Nanobody design against a BamD-like outer membrane lipoprotein

The target is an outer membrane lipoprotein BamD-like domain-containing protein from unclassified Elusimicrobiota, possibly just one domain of it.

Target sequence: MKKLIVLVLIFGGLWSYASRRFNFSDILAYAKKHQSSSWAPKVVYSVGLVYYQRAEYAKSQEAFTQLLTDYPTGQYTPKALLRLSEVAEETRDFEAARTALSRFFEEYPDHPDIQLAQKRYELVRNH

Starting nanobody, numbered sequentially along the chain: QVQLQESGGGLVQPGGSLRLSCAASGSISDGDIVGWYRQAPGKQREPVAISLDSRHPSYAEPVKGRFTISRDNAQNKVYLQMNSLKPEDTAVYYCWLLQPGSSSPSWGQGTQVTVSS

A model of the two together, with the target as the first chain:
């Protein structure tokens, strides 16, 4: 038990370190080259999410902006708006956070994540 | 669930004005998000105006400068002032309300606006 726990923590630590060094720019470029493919918006969204989880907010914003540019409508488009509001909140750009959420409410008034969007708005509305 | 009822629609000539009203069956507070949407025959419903709070009204590009969203929380009403109306504004107009903690937004039944000479 103790040896397995230590191995898991070491492997998790090495994986976290290696993942932080990996640059997904080639993956984003490949996805853009194949932007009509059904898999491409999911890959761009996933890259944006990984950068966000690593606190690489500029790269996260770049990925979600690419998604919104290449897919102004689509399955991942409203999710990317929510993620951009989260990126803006983390950088304390509360006007940008409110702007992304405003677009979500305007374009997706019946979206299943509407309550999540409202909870995010409550966090930023008074800043 | 709050119920919404629109009124104030009708027939108006191009260049005319109308004021739509949306009455809520429950309280409207500053924390509520309110909006107006419209649907023309054979078209998808589209946003017209949304008010996150009195500081940040947002308008669809075709109506900017002509329409104004406002609310009267004391009377539980939301308004849409429509000026310089055009035939392209002909649609059914819907009120929309999202309350904190609500499971889903509320929609009104709609009011017809017809702009025709």

All structures and binding changes described here are computed predictions, not laboratory measurements.

Following L52H, S58N, L98Y and P100S, the complex shows severely impaired predicted binding and has no reliable pose. In the starting binder, L52 and L98 both rest against target F105, and S58 hydrogen bonds to target E106. Disturbing both leucines may spoil the hydrophobic fit, though no swap is tested alone.

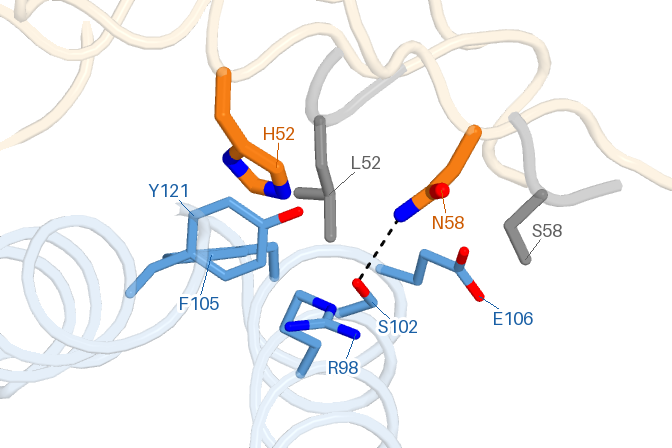
L52H and S58N near target S102, F105, E106 and Y121, with old side chains gray, new ones orange and target residues blue. Each close-up shows one of several predicted models, with close polar atoms joined by dashes; only those that persist from model to model count as bonds in the text.

Following L52M, D53I, S58A and P105I, the binder is expected to bind far less tightly than the starting design, and it cannot be placed with confidence. Isoleucine and alanine cannot supply the side-chain hydrogen bonds that binder D53 and S58 make to target Y121 and E106, which may be part of the cost.

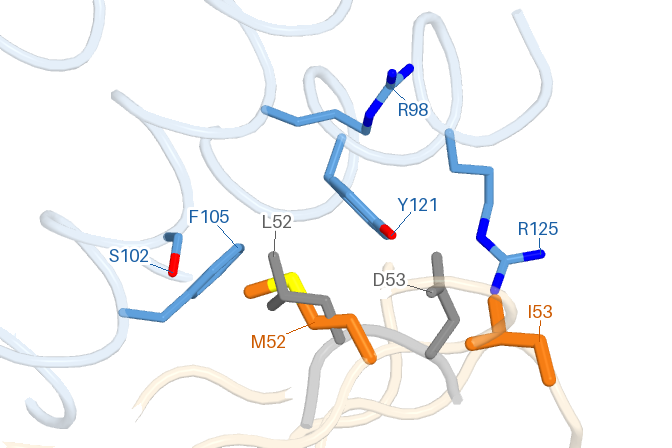
L52M and D53I, laid onto the earlier design's pose, near target S102, F105 and Y121.

With L52V, R55A, L98R and S104N, affinity is estimated to be far lower than at the start, and the pose is uncertain. Binder R55 and S104 only graze the target, so the leucines are likelier causes: valine shortens the reach in CDR2, while arginine puts a charge into a CDR3 position facing target F105 and I114.

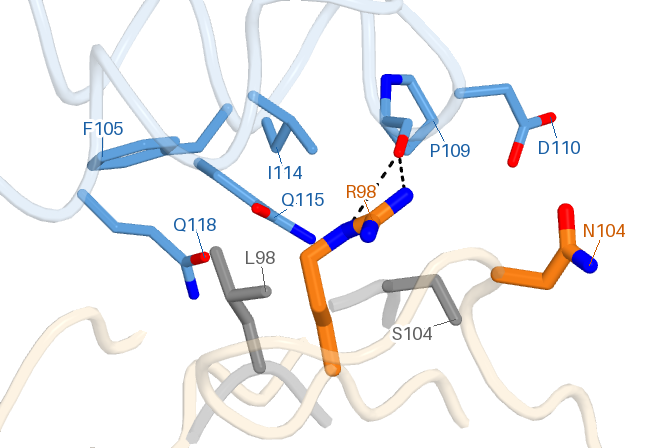
L98R and S104N near target F105, I114, Q115 and Q118.

The D30Y and R55K pair is predicted to be affinity-neutral. In CDR1, Y30 keeps the backbone hydrogen bond to target R125 and adds side-chain packing, while K55 gives up a marginal contact with that arginine. The added contact brings no clear benefit, and the starting design stays.

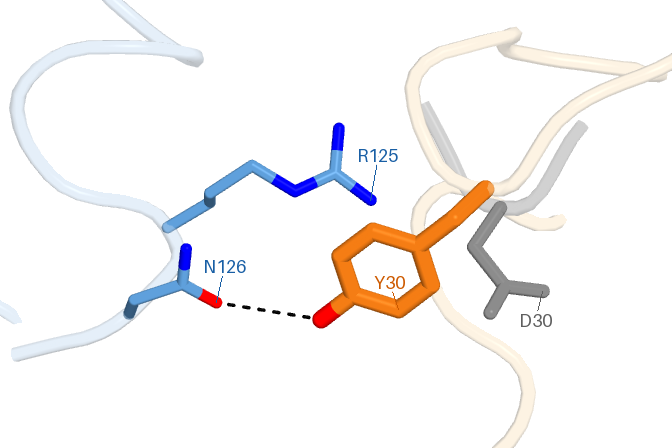
D30Y beside target R125 and N126.

Swapping in G31W, H56D, S58V and Q99K badly compromises predicted affinity and leaves no dependable pose. Binder G31 lies just off target Q118, E122 and R125, where tryptophan may be too bulky. Valine also removes the hydroxyl that binder S58 offers to target E106.

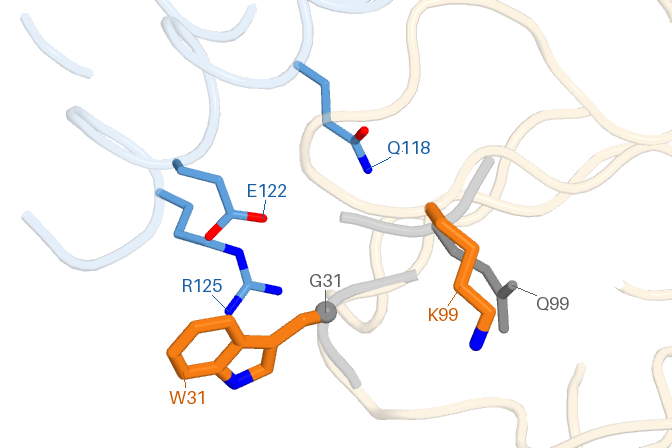
G31W and Q99K, laid onto the earlier design's pose, near target Q118, E122 and R125.

Following G31P and D53E, the complex shows improved predicted binding. Binder P31 lies against target R125 and makes a backbone hydrogen bond to Q118. The longer E53 forms a salt bridge with R125, and binder S54 gains a hydrogen bond to target Y121, although D30 and L98 lose backbone bonds. Proline may stiffen CDR1 in a useful shape, but the two effects cannot be separated. Both swaps are carried forward.

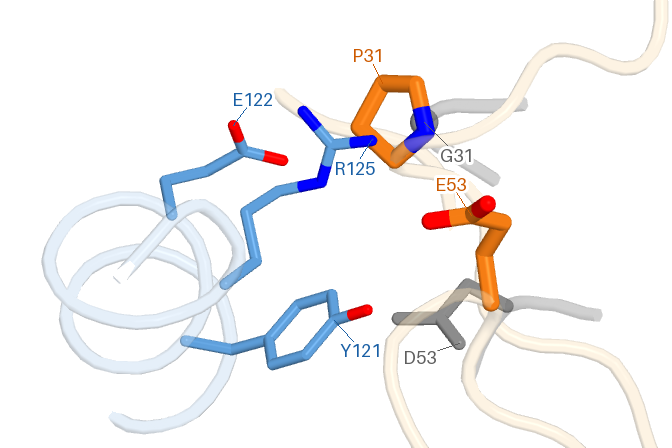
G31P and D53E near target Y121, E122 and R125.

Following S58D and S103K, the binder is expected to bind more tightly than the best design so far. Binder S58 has by now shifted its hydrogen bond to target S102, and aspartate preserves it. In CDR3, K103 turns a glancing contact with target Q115 into a backbone hydrogen bond, and binder I50 gains contact with target F105. Neither new charge forms a salt bridge, so the gain may reflect better seating. Both swaps are kept.

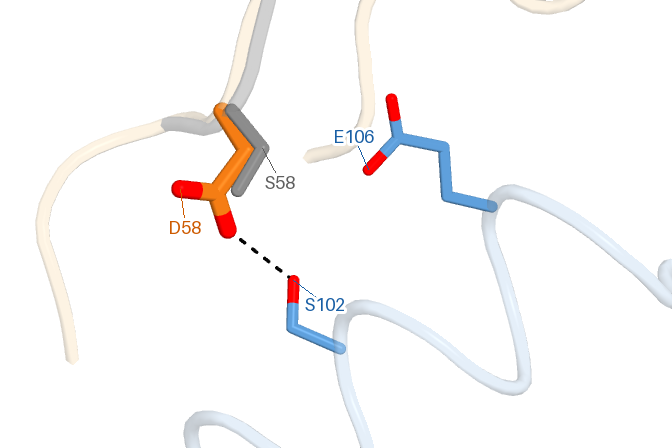
S58D beside target S102 and E106.

With L52Y, S54R, D58F and S102G, affinity is estimated to be far below that of the best design so far. Binder Y52 touches target Y121 but loses the leucine's contacts with S102 and F105. R54 replaces a hydrogen-bonding serine with a positive charge close to target R125, and F58 makes no lasting contact. Binder G102 keeps its backbone bond to target Q115, so the damage probably lies in CDR2.

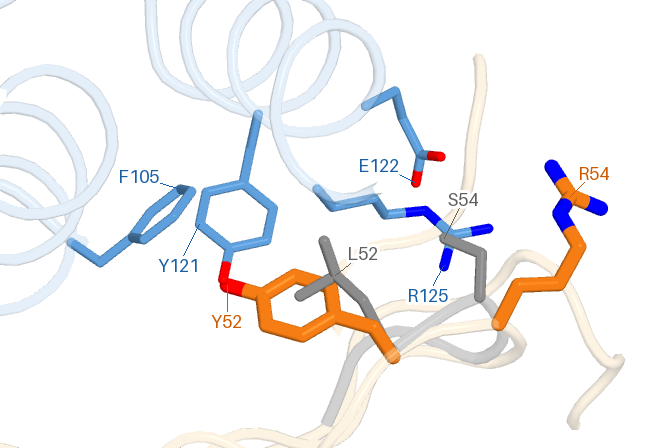
L52Y and S54R near target F105, Y121 and R125, with the old binder laid onto the new pose.

The D30E, P31E, E53D and P105R combination is predicted to be strongly affinity-reducing, and no trustworthy pose emerges. It removes the proline resting on target R125 and shortens the acid that pairs with it. It also puts arginine in place of a CDR3 proline skirting target P109, D110 and I114. Losing both prolines may loosen the loops.

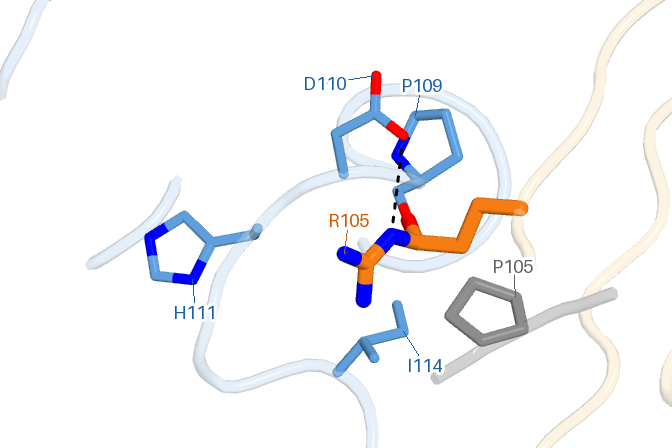
P105R near target P109, D110, H111 and I114.

Swapping in I50T and S104H sharply compromises predicted affinity. Binder T50 still meets target E106 but no longer reaches F105, and H104 loses a faint contact with target Q115. Binder Y37 and W96 also lose hydrogen bonds to the target backbone. A smaller, more polar residue at position 50 may unsettle this central patch, despite new CDR3 contacts with Q115.

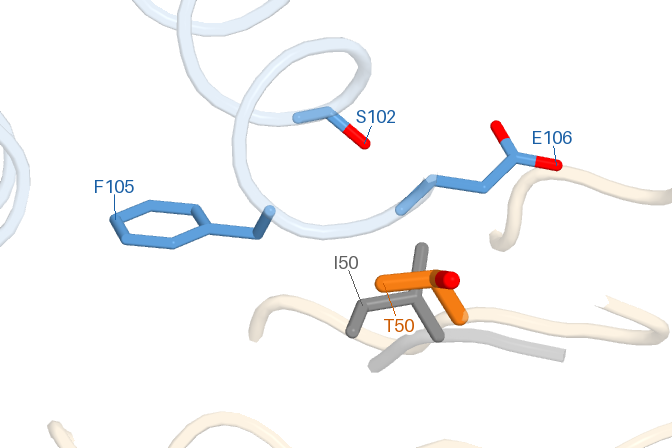
I50T near target S102, F105 and E106.

Following E53D, H56R, P57T and D58T, the complex shows improved predicted binding. Binder D53 gives up the salt bridge with target R125 and nestles against Y121 with a hydrogen bond, while binder D30 now pairs with R125. Where H56 had no stable contact, R56 hydrogen bonds to the backbone of R125 and lies along target R98, despite their like charges. T58 hydrogen bonds to target E106, plausibly a better neighbour for a hydroxyl than for an acid, and T57 makes no steady contact. All four swaps are carried forward, so glutamate at position 53 appears dispensable.

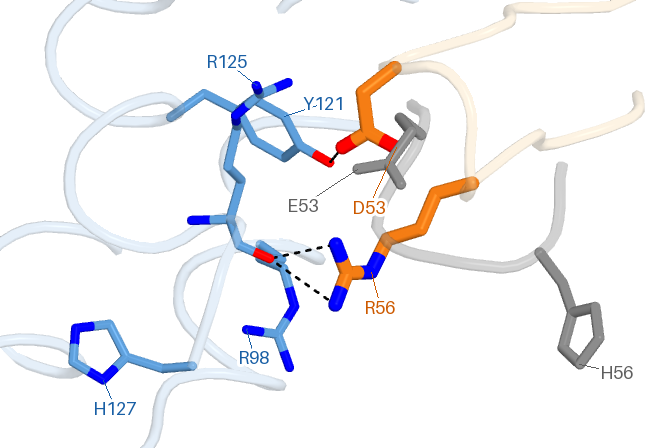
E53D and H56R near target R98, Y121, R125 and H127.

Following L52V, R56K, W96K and L98Y, the binder is expected to bind far less tightly, with no credible pose. Binder W96 spans target F105, P109 and I114 and hydrogen bonds to the P109 backbone. Lysine is a poor substitute for that broad ring, and changing both leucines too probably dismantles much of the cover over F105.

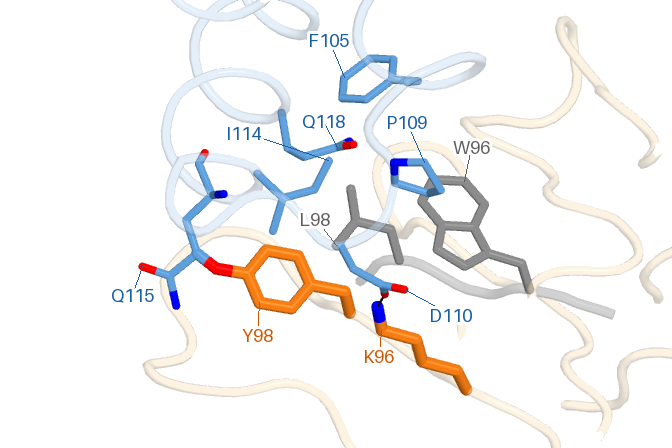
L98Y and W96K near target F105, P109, I114 and Q118.

With L98P and S102K, affinity is estimated to be far lower than that of the best design so far, and the pose is unresolved. Proline lacks both the reach of binder L98 and a backbone NH, which may cost the packing and the hydrogen bond at target Q118. Lysine removes the hydroxyl with which binder S102 engages target Q115.

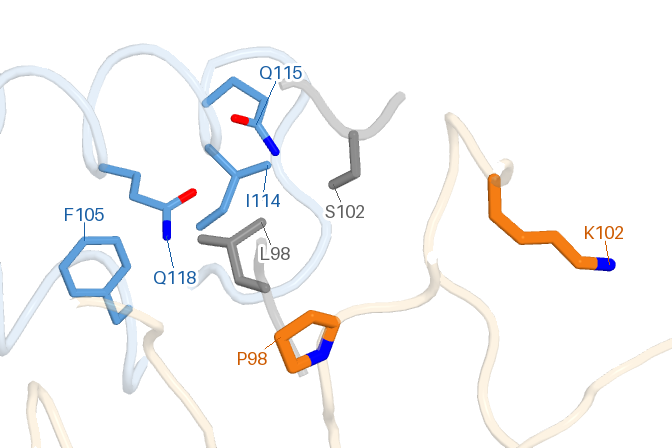
L98P and S102K, laid onto the earlier design's pose, near target F105, I114, Q115 and Q118.

The R56A and L98A pair is predicted to be affinity-reducing. Binder A98 retains the backbone bond to target Q118 but loses the packing against F105, I114 and Q118. A56 only brushes target Y121, giving up the contacts with R98 and R125. The binder still docks, so these small side chains seem to leave gaps without blocking the fit.

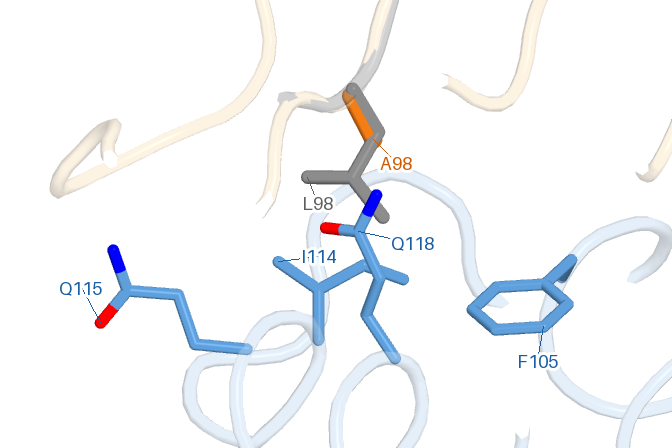
L98A near target F105, I114, Q115 and Q118.

Swapping in D32T, I50R, R56W and W96R severely compromises predicted affinity, and the model finds no convincing pose. Binder I50 and W96 both contact target F105, so the arginines bring charge to a largely nonpolar patch. That is a plausible cause, although the other swaps may contribute.

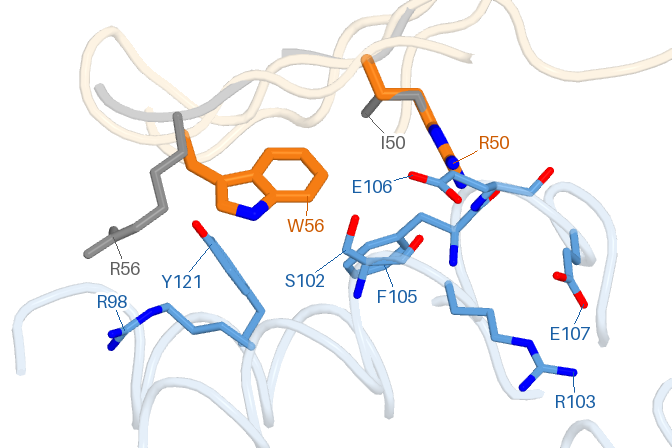
R56W and I50R, laid onto the earlier design's pose, near target R98, F105, E106 and Y121.

Following I50R, T58L, L98S and Q99T, the complex shows greatly impaired predicted binding. Binder R50 gains a salt bridge with target E106 and S98 adds a hydrogen bond to Q118, but both lose contact with F105. L58 drops the hydrogen bond to E106, and T99 the backbone bond to target Q115. The new polar contacts apparently cannot make up for these losses.

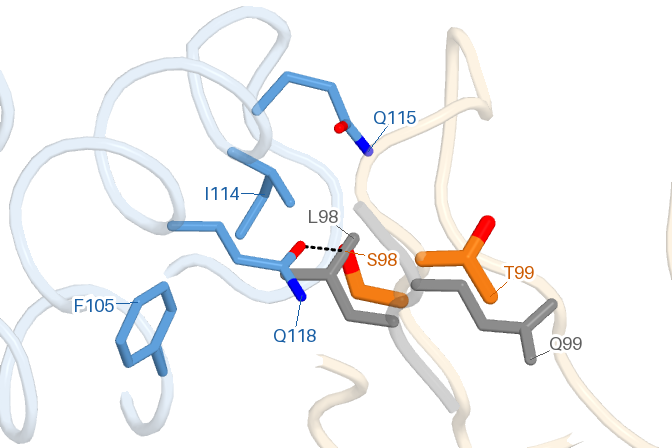
L98S and Q99T near target F105, I114, Q115 and Q118.

Following D30E, D32G, I33F and P105V, the binder is expected to bind far less tightly. Binder F33 extends its packing to target Y121 and V105 meets I114, but E30 loses the salt bridge with R125. Binder P31, I50 and D53 also lose contacts, which suggests that the larger ring or a looser CDR1 displaces its neighbours.

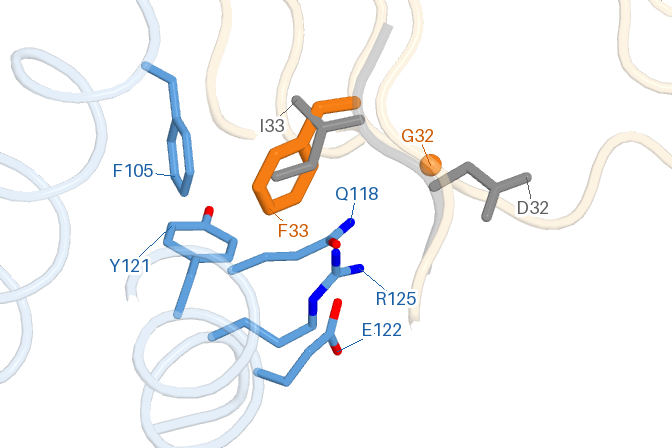
I33F and D32G near target F105, Q118, Y121 and R125.

With P31L, R55S, R56Y and Q99R, affinity is estimated to be close to that of the best design so far. Binder L31 and R99 preserve the backbone bonds to target Q118 and Q115, so those bonds tolerate some side-chain change. Y56 sits against target R98 and Y121 without a like charge, perhaps offsetting its lost bond to R125 and the one from binder R55 to target N126. These swaps are not kept.

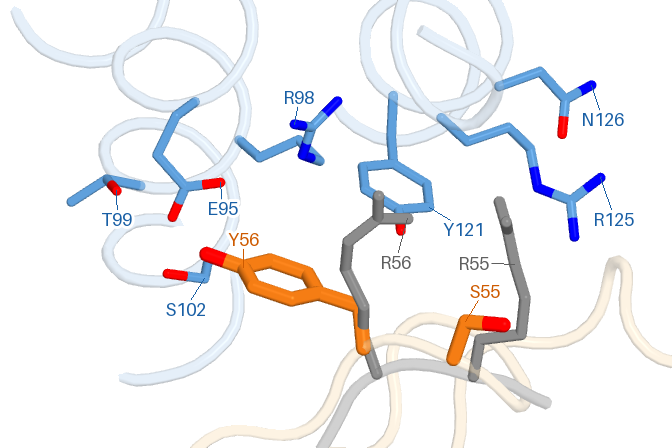
R56Y and R55S near target R98, Y121, R125 and N126.

The best design overall carries G31P, H56R, P57T, S58T and S103K, with position 53 back at aspartate. It is predicted to bind far better than the starting nanobody, with a confidently modelled interface.

Final sequence: QVQLQESGGGLVQPGGSLRLSCAASGSISDPDIVGWYRQAPGKQREPVAISLDSRRTTYAEPVKGRFTISRDNAQNKVYLQMNSLKPEDTAVYYCWLLQPGSKSPSWGQGTQVTVSS

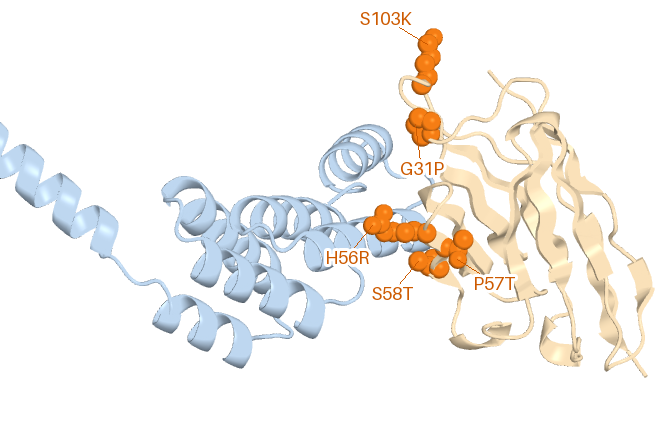
The whole final complex, with the target pale blue, the binder pale orange and side chains that differ from the start as orange spheres.

The predictions favor hydrophobic cover over target F105 and nearby P109, I114 and Y121, supplied by binder I33, I50, L52, W96 and L98. Every design that changes one of these fares worse, though always alongside other swaps. Framework residues also take part throughout: binder Y37 and W107 lie against target P109, and R45 pairs with D110.

Around that core, the predictions favor a small hydrogen-bonding residue at binder position 58, facing target S102 or E106, and an acid at 53, near Y121 and R125. They support aspartate at 30 to pair with R125, proline or possibly leucine at 31, and arginine or possibly tyrosine at 56 to lie along target R98. CDR3 should keep the shape that lets its backbone hydrogen bond to target Q115 and Q118. The changes to avoid appear to be shrinking, enlarging or charging the residues over F105, putting a nonpolar side chain at 58, and placing a positive charge at 54, next to target R125.